Side-chain replacements in a minibinder against a bacterial single-stranded DNA-binding protein

The target was single-stranded DNA-binding protein from Pseudomonadota.

Target sequence: MSVNKAILVGNLGADPEIRYMPSGDAIASIRLATTDRYRDKQSGEMKEITEWHRVSFFGRLAEVVKEYTRKGSQVYVEGKIRTRKWQAQDGSDRYSTEIAALTLQLLGGRPSGDRGDSRNERGSQQTGSRHSMGENEIPDDDIPF

Starting binder sequence: SKEAEMMEFLMGFSDGVLEVFAEEFKKKGPEIGKAFEKWLEALKKLRRGDPEAAEEVRKAFKKFWKAAQ

Predicted complex (target, then binder):
Amino acid sequence: MSVNKAILVGNLGADPEIRYMPSGDAIASIRLATTDRYRDKQSGEMKEITEWHRVSFFGRLAEVVKEYTRKGSQVYVEGKIRTRKWQAQDGSDRYSTEIAALTLQLLGGRPSGDRGDSRNERGSQQTGSRHSMGENEIPDDDIPF
Amino acid sequence: SKEAEMMEFLMGFSDGVLEVFAEEFKKKGPEIGKAFEKWLEALKKLRRGDPEAAEEVRKAFKKFWKAAQ
Repeated sequence: MSVNKAILVGNLGADPEIRYMPSGDAIASIRLATTDRYRDKQSGEMKEITEWHRVSFFGRLAEVVKEYTRKGSQVYVEGKIRTRKWQAQDGSDRYSTEIAALTLQLLGGRPSGDRGDSRNERGSQQTGSRHSMGENEIPDDDIPF
Repeated sequence: SKEAEMMEFLMGFSDGVLEVFAEEFKKKGPEIGKAFEKWLEALKKLRRGDPEAAEEVRKAFKKFWKAAQ
């Protein structure tokens, strides 16, 4: 008997990517940031470590992600850890760890929908990140895959 | 095409995540589940460097796409 479970609370780094299969089933993917803060023993300063997780959703959970989450939304996720081995262009082995979600809970700060209305209506208060809307890639800072 | 866009989207997931999706498709029906699994097995061959797998991947996805209609 073994256990494969990841439990994460974090914020979406970008709007979710979602597609509907011809069957009608939704599939969604998010980039979830978790930030750990600690005090550095030597300097006494507060330090942060941010980890990025790719989390995938199928069916009903994917629809909840579509309807109720956006960049910055805080969520609780439970899922299975799945690692992909792939080879980089330089020939080295690389590993990407993904989470296949089983549980999703919407958390924190703003009611669903309200964020979309107030923030998007006022427009252009976002800082710089919207300029990184390149082709099929996310900006390469902090991307583990 | 929508078929091609969907295949590109799904190819962005790891083998392990796609295996989870395959289990979900099997719950929907044996035909769609089997078609997806055949596509995933072809994709695994392609990812391991089999030069003939690219056509197998496209053919298997077309069957999955039709079964999912």

All structures and binding changes described here came from computational prediction of the interface, and none was measured.

Round 1 introduced F21W and K28H into the starting binder, and the predicted consequence was a loss of binding. In the parent, both residues lay in helix 2, where F21 rested against target I27 and F58, and K28 formed a salt bridge with target D25. The variant could not be placed reliably on the target. Tryptophan may have been too bulky and histidine too short and weakly charged, but the two effects could not be separated.

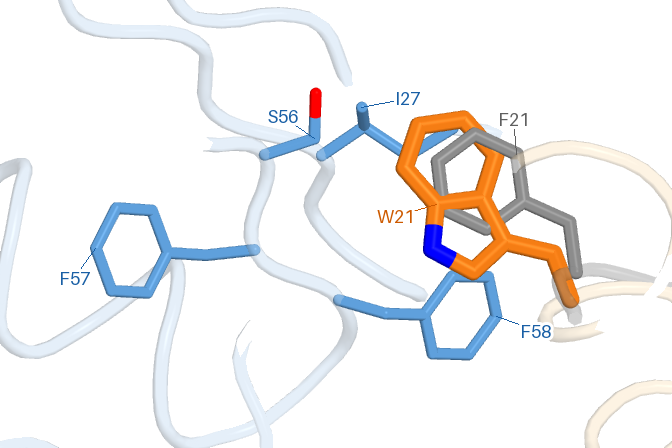
F21W beside target I27, S56, F57 and F58, with the old side chain in gray, the new one in orange and target residues in blue, as in all close-ups. Each close-up shows one of several predicted models, with close polar atoms joined by dashes; the description keeps to bonds found in a majority of the models.

In round 2, V20E and W39F together made the binder a much tighter predicted partner. V20, in helix 2, had touched target A100. Glutamate kept that contact and added salt bridges to target K80 and R82, while in helix 1, M6 gained target Y20 and F9 gained target A28 and S29. Position 39, in helix 3, had no persistent target contact with either ring. Pairing an acid with the basic patch was the likelier source of the gain, although neither replacement was tested alone. This variant became the parent.

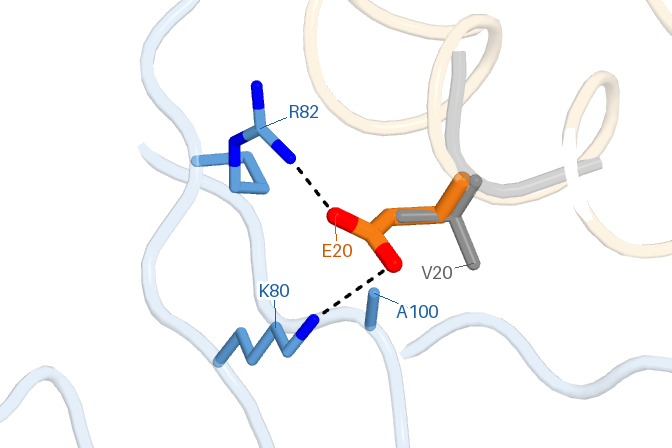
V20E with target K80, R82 and A100.

Round 3 combined F13L and F25M, which were predicted to bind worse than the parent. F13, in the loop after helix 1, had lain against target I27, S29 and S56, whereas leucine only grazed target R54, S56, R84 and E98. In helix 2, F25 had bridged target M21 and F58, and methionine retained only F58. Binder F21 gained target F57, but the thinner packing left by removing two aromatic rings probably outweighed this.

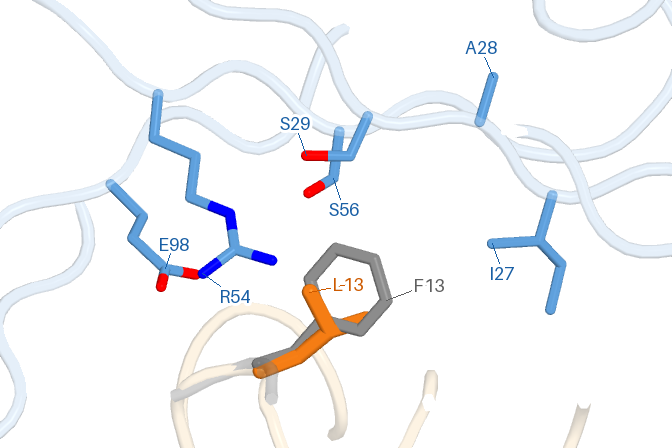
F13L with target I27, A28, S29, R54, S56 and E98.

The round 4 pair, G12E and G16E, was judged unfavorable for predicted binding. The backbone of G12, in helix 1, had hydrogen-bonded to target R54. Glutamate kept this bond and added a salt bridge to R54, but also brought its charge close to target E17. At position 16, in helix 2, a backbone hydrogen bond to target R82 gave way to side-chain contact with R82 and R84. Either the repulsion or the lost bond could have offset the new salt bridge.

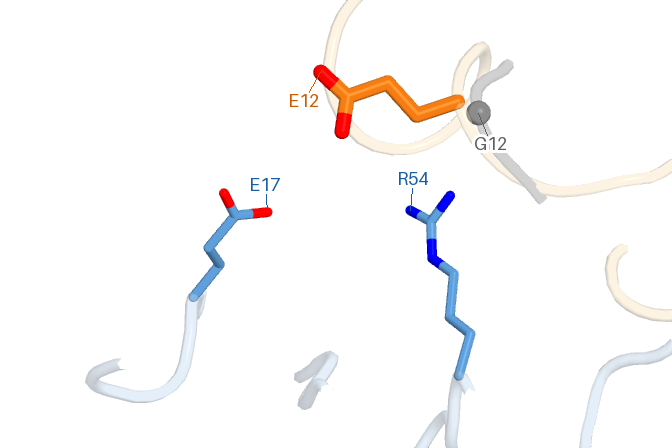
G12E with target E17 and R54.

Under G16E and E20V, in round 5, the modelled interface became far weaker. The parent had engaged target R82 through both the G16 backbone and the E20 carboxylate, which also paired with target K80. The variant had no dependable bound arrangement. Since G16E had still allowed a complex in round 4, the larger loss suggested that E20 mattered, and that an acid at position 16 could not stand in for it.

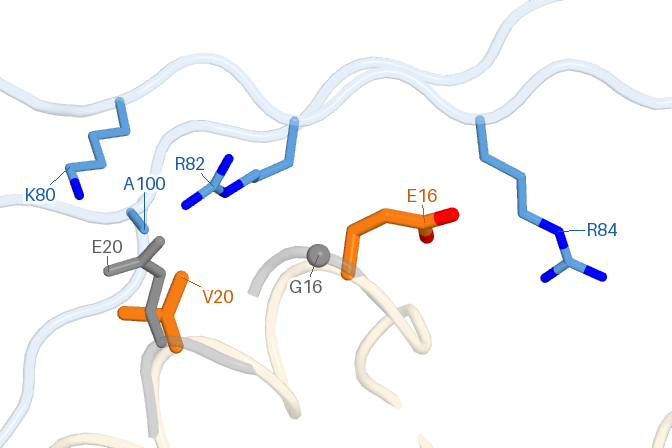
E20V and G16E with target K80, R82, R84 and A100.

Round 6 tested K38R alone, with essentially no consequence for predicted binding. Neither residue at this helix 3 position made lasting contact with the target, and the positive charge was preserved. The parent was retained.

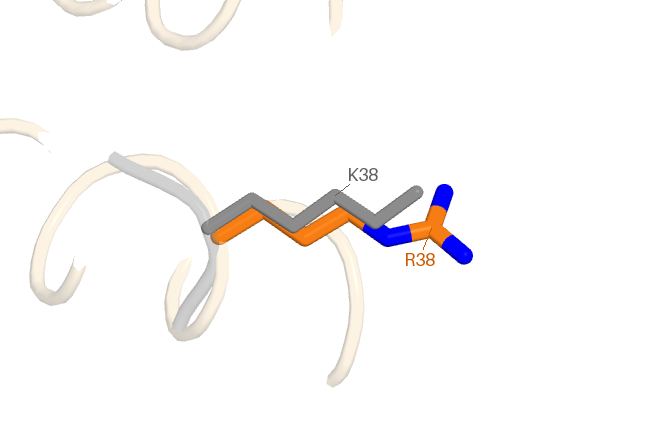
K38R, with no target residue near enough to be drawn.

With E20R and E24S engineered into it in round 7, the binder was expected to be a much looser partner. E20 had paired with target K80 and R82, and E24, a turn further along helix 2, had leaned on target F58. No convincing complex emerged. Arginine would have set a positive charge against the basic patch, and serine offered little surface for F58, so either could have contributed.

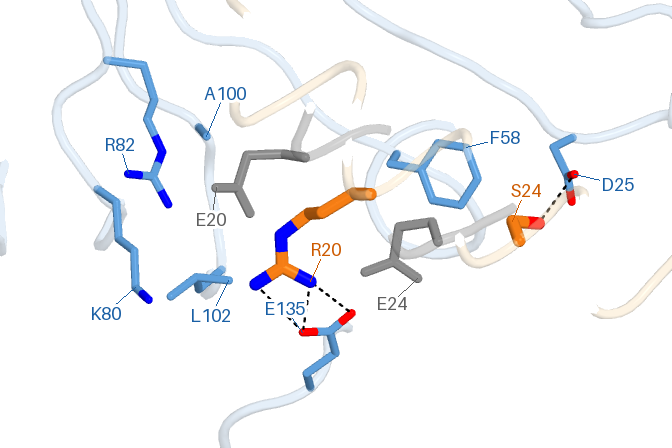
E20R and E24S with target D25, F58, K80, R82, A100, L102 and E135.

Relative to the parent, the S14K and E24S variant of round 8 was predicted to bind far worse. S14, in the loop between helices 1 and 2, had sat against target R84 and hydrogen-bonded to target E98 through both backbone and side chain. The variant's position on the target was uncertain. Although lysine could in principle pair with E98, it may have been too long for this site and repelled by R84. Because E24S appeared here and in round 7, it could also have accounted for both losses.

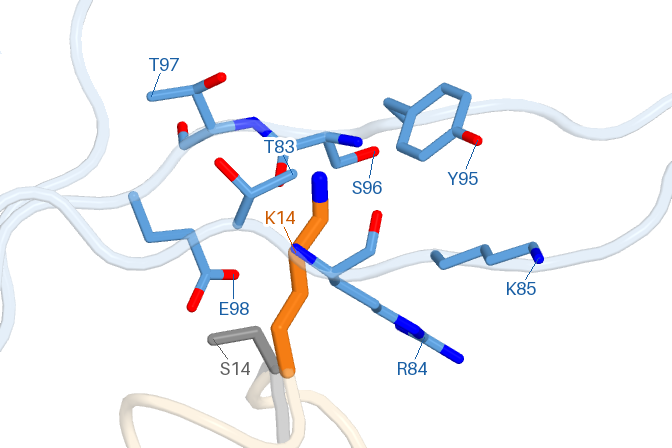
S14K, with the variant laid onto the parent's pose, among target T83, R84, K85, Y95, S96, T97 and E98.

Round 9 paired E20N with F64Q and was judged about neutral for predicted binding. Asparagine gave up the salt bridges to target K80 and R82, but hydrogen-bonded to R82 and still touched target A100. In helix 4, glutamine preserved the contact of F64 with target M21, and binder A68 now reached M21 as well. A neutral polar residue may therefore have sufficed at position 20, or a benefit at position 64 may have hidden its cost. Neither replacement was kept.

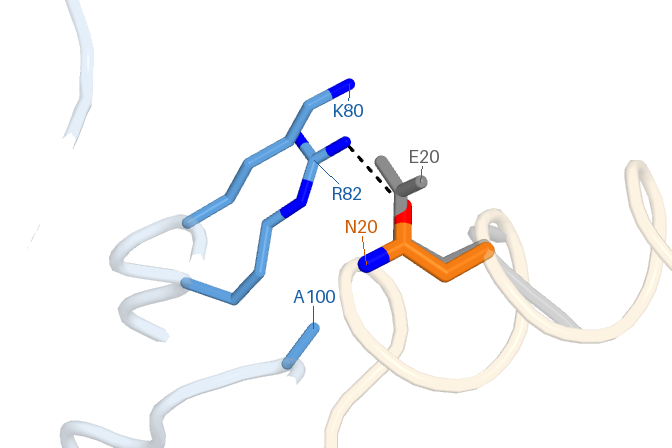
E20N with target K80, R82 and A100.

In round 10, the computed consequence of L10Y and E19D was a large loss of binding. L10, in helix 1, had only brushed target I27, while E19, in helix 2, had formed a salt bridge with target R82. The variant lacked a trustworthy binding mode. Tyrosine may have crowded the interface, and aspartate, though still acidic, may have been too short to reach R82.

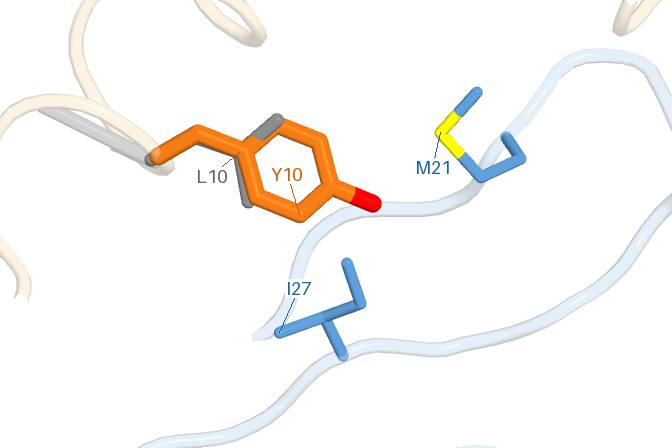
L10Y, with the variant laid onto the parent's pose, beside target M21 and I27.

The single replacement F9L, in round 11, made the binder a far looser predicted partner. From helix 1, the F9 ring had spread across target E17, R19, I27, A28 and S29. With leucine, no reliable complex was obtained. Here the loss belonged to one position, and it suggested that hydrophobicity was not enough without the broad, flat face of the ring.

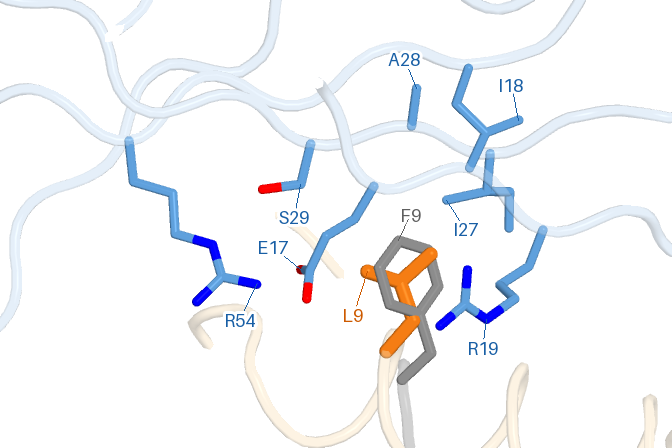
F9L with target E17, I18, R19, I27, A28, S29 and R54.

Round 12 introduced L46K, which was predicted to bind better than the parent. Neither leucine nor lysine at this helix 3 position was in sustained contact with the target, so the contacts did not explain the gain. The variant, carrying V20E, W39F and L46K, became the parent.

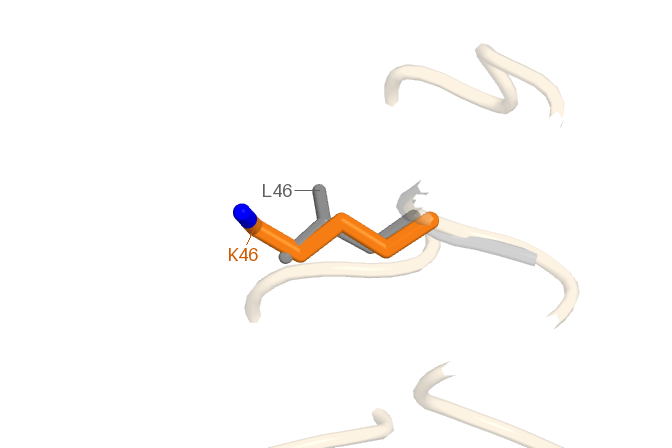
L46K, with no target residue within drawing range.

K63R, in round 13, was judged to make little difference to predicted binding. This helix 4 position kept its charge and had no regular contact with the target before or after. The parent was unchanged.

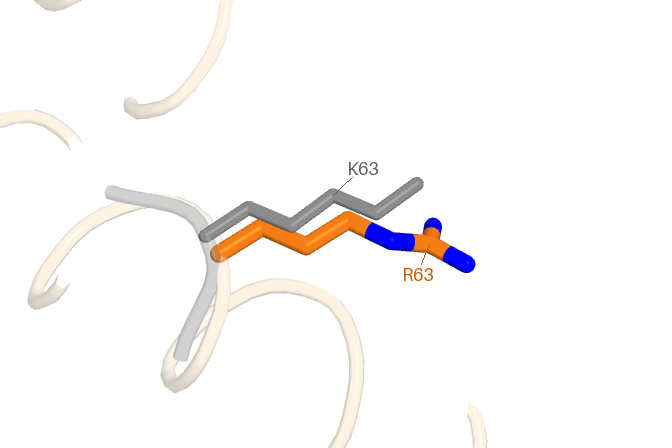
K63R, shown without target residues because none lay nearby.

Under F25V, in round 14, the predicted interface became much weaker. Valine still met target F58 but, like methionine in round 3, lost target M21. Elsewhere, binder F9 lost target A28 and S29, and binder W65 lost target M21. These wider changes suggested that the F25 ring both spanned two hydrophobic target residues and helped seat the other helices.

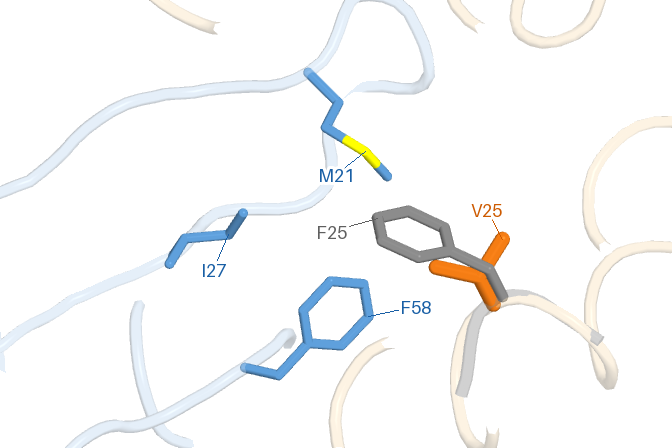
F25V with target M21, I27 and F58.

Round 15 tested F64V, and the consequence was a gain in predicted binding. F64 had rested on target M21, which valine scarcely reached. However, binder A68 gained contact with M21, and binder K28 gained packing against target D25. The A68 contact had also appeared in the variant containing F64Q, so removing the ring may have let the end of helix 4 settle closer to the target. This variant became the parent.

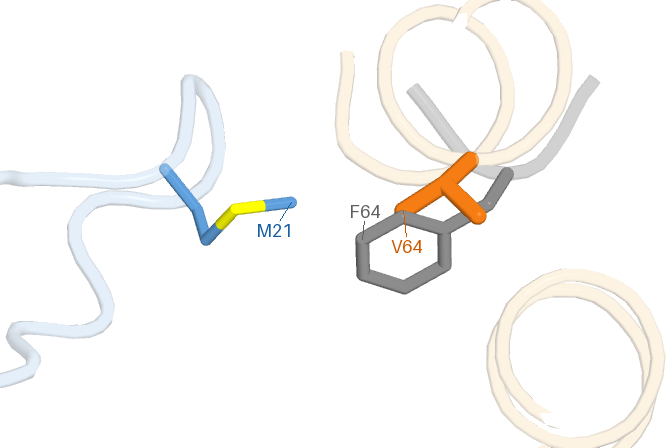
F64V with target M21.

With F13M, in round 16, the binder was expected to hold the target about as tightly as before. F13 had contacted target I27, S29, R54 and S56, of which methionine kept only S56, and binder F21 shifted from target S56 to F57. The reduced contacts did not explain the unchanged outcome, but the result indicated that the ring at position 13 was dispensable in this background. The replacement was not kept.

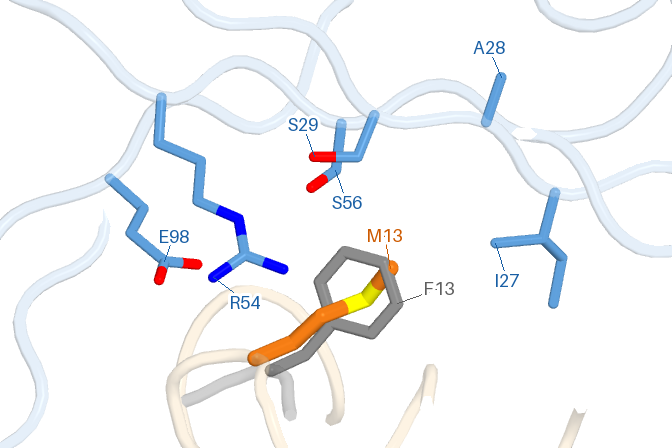
F13M with target I27, A28, S29, R54, S56 and E98.

The best design was the round 15 variant, carrying V20E, W39F, L46K and F64V. It had a confidently modelled interface and was predicted to bind far better than the starting binder.

Final binder sequence: SKEAEMMEFLMGFSDGVLEEFAEEFKKKGPEIGKAFEKFLEALKKKRRGDPEAAEEVRKAFKKVWKAAQ

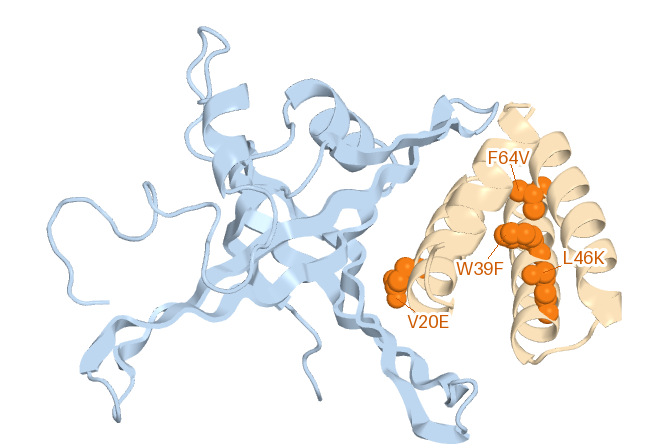
The final complex, with the target in pale blue, the binder in pale orange and side chains that differ from the start as orange spheres.

Overall, the predictions favored a binder that covered the target's exposed strands with aromatic rings. The clearest requirements were F9, over target E17, R19 and I27 to S29, and F25, between target M21 and F58, since a smaller aliphatic residue at either position caused a large predicted loss. F21 joined this packing, and position 13 accepted phenylalanine or methionine. Around target M21 and P22, binder W65 and A68 made the helix 4 contacts, and valine was preferred to phenylalanine at position 64. Lysine was preferred to leucine at position 46, for reasons that remained unclear.

Among polar contacts, the predictions favored E19 and E20 facing the basic patch of target K80 and R82, with asparagine a possible alternative at position 20, along with S14 at target E98 and K28 at target D25. They also favored keeping G12 and G16, whose backbones bonded to target R54 and R82. On the evidence of paired replacements only, the changes to avoid were acids at those glycines, valine or arginine at position 20, lysine at 14, shorter side chains at 19 and 24, histidine at 28, and bulkier residues at 10 and 21.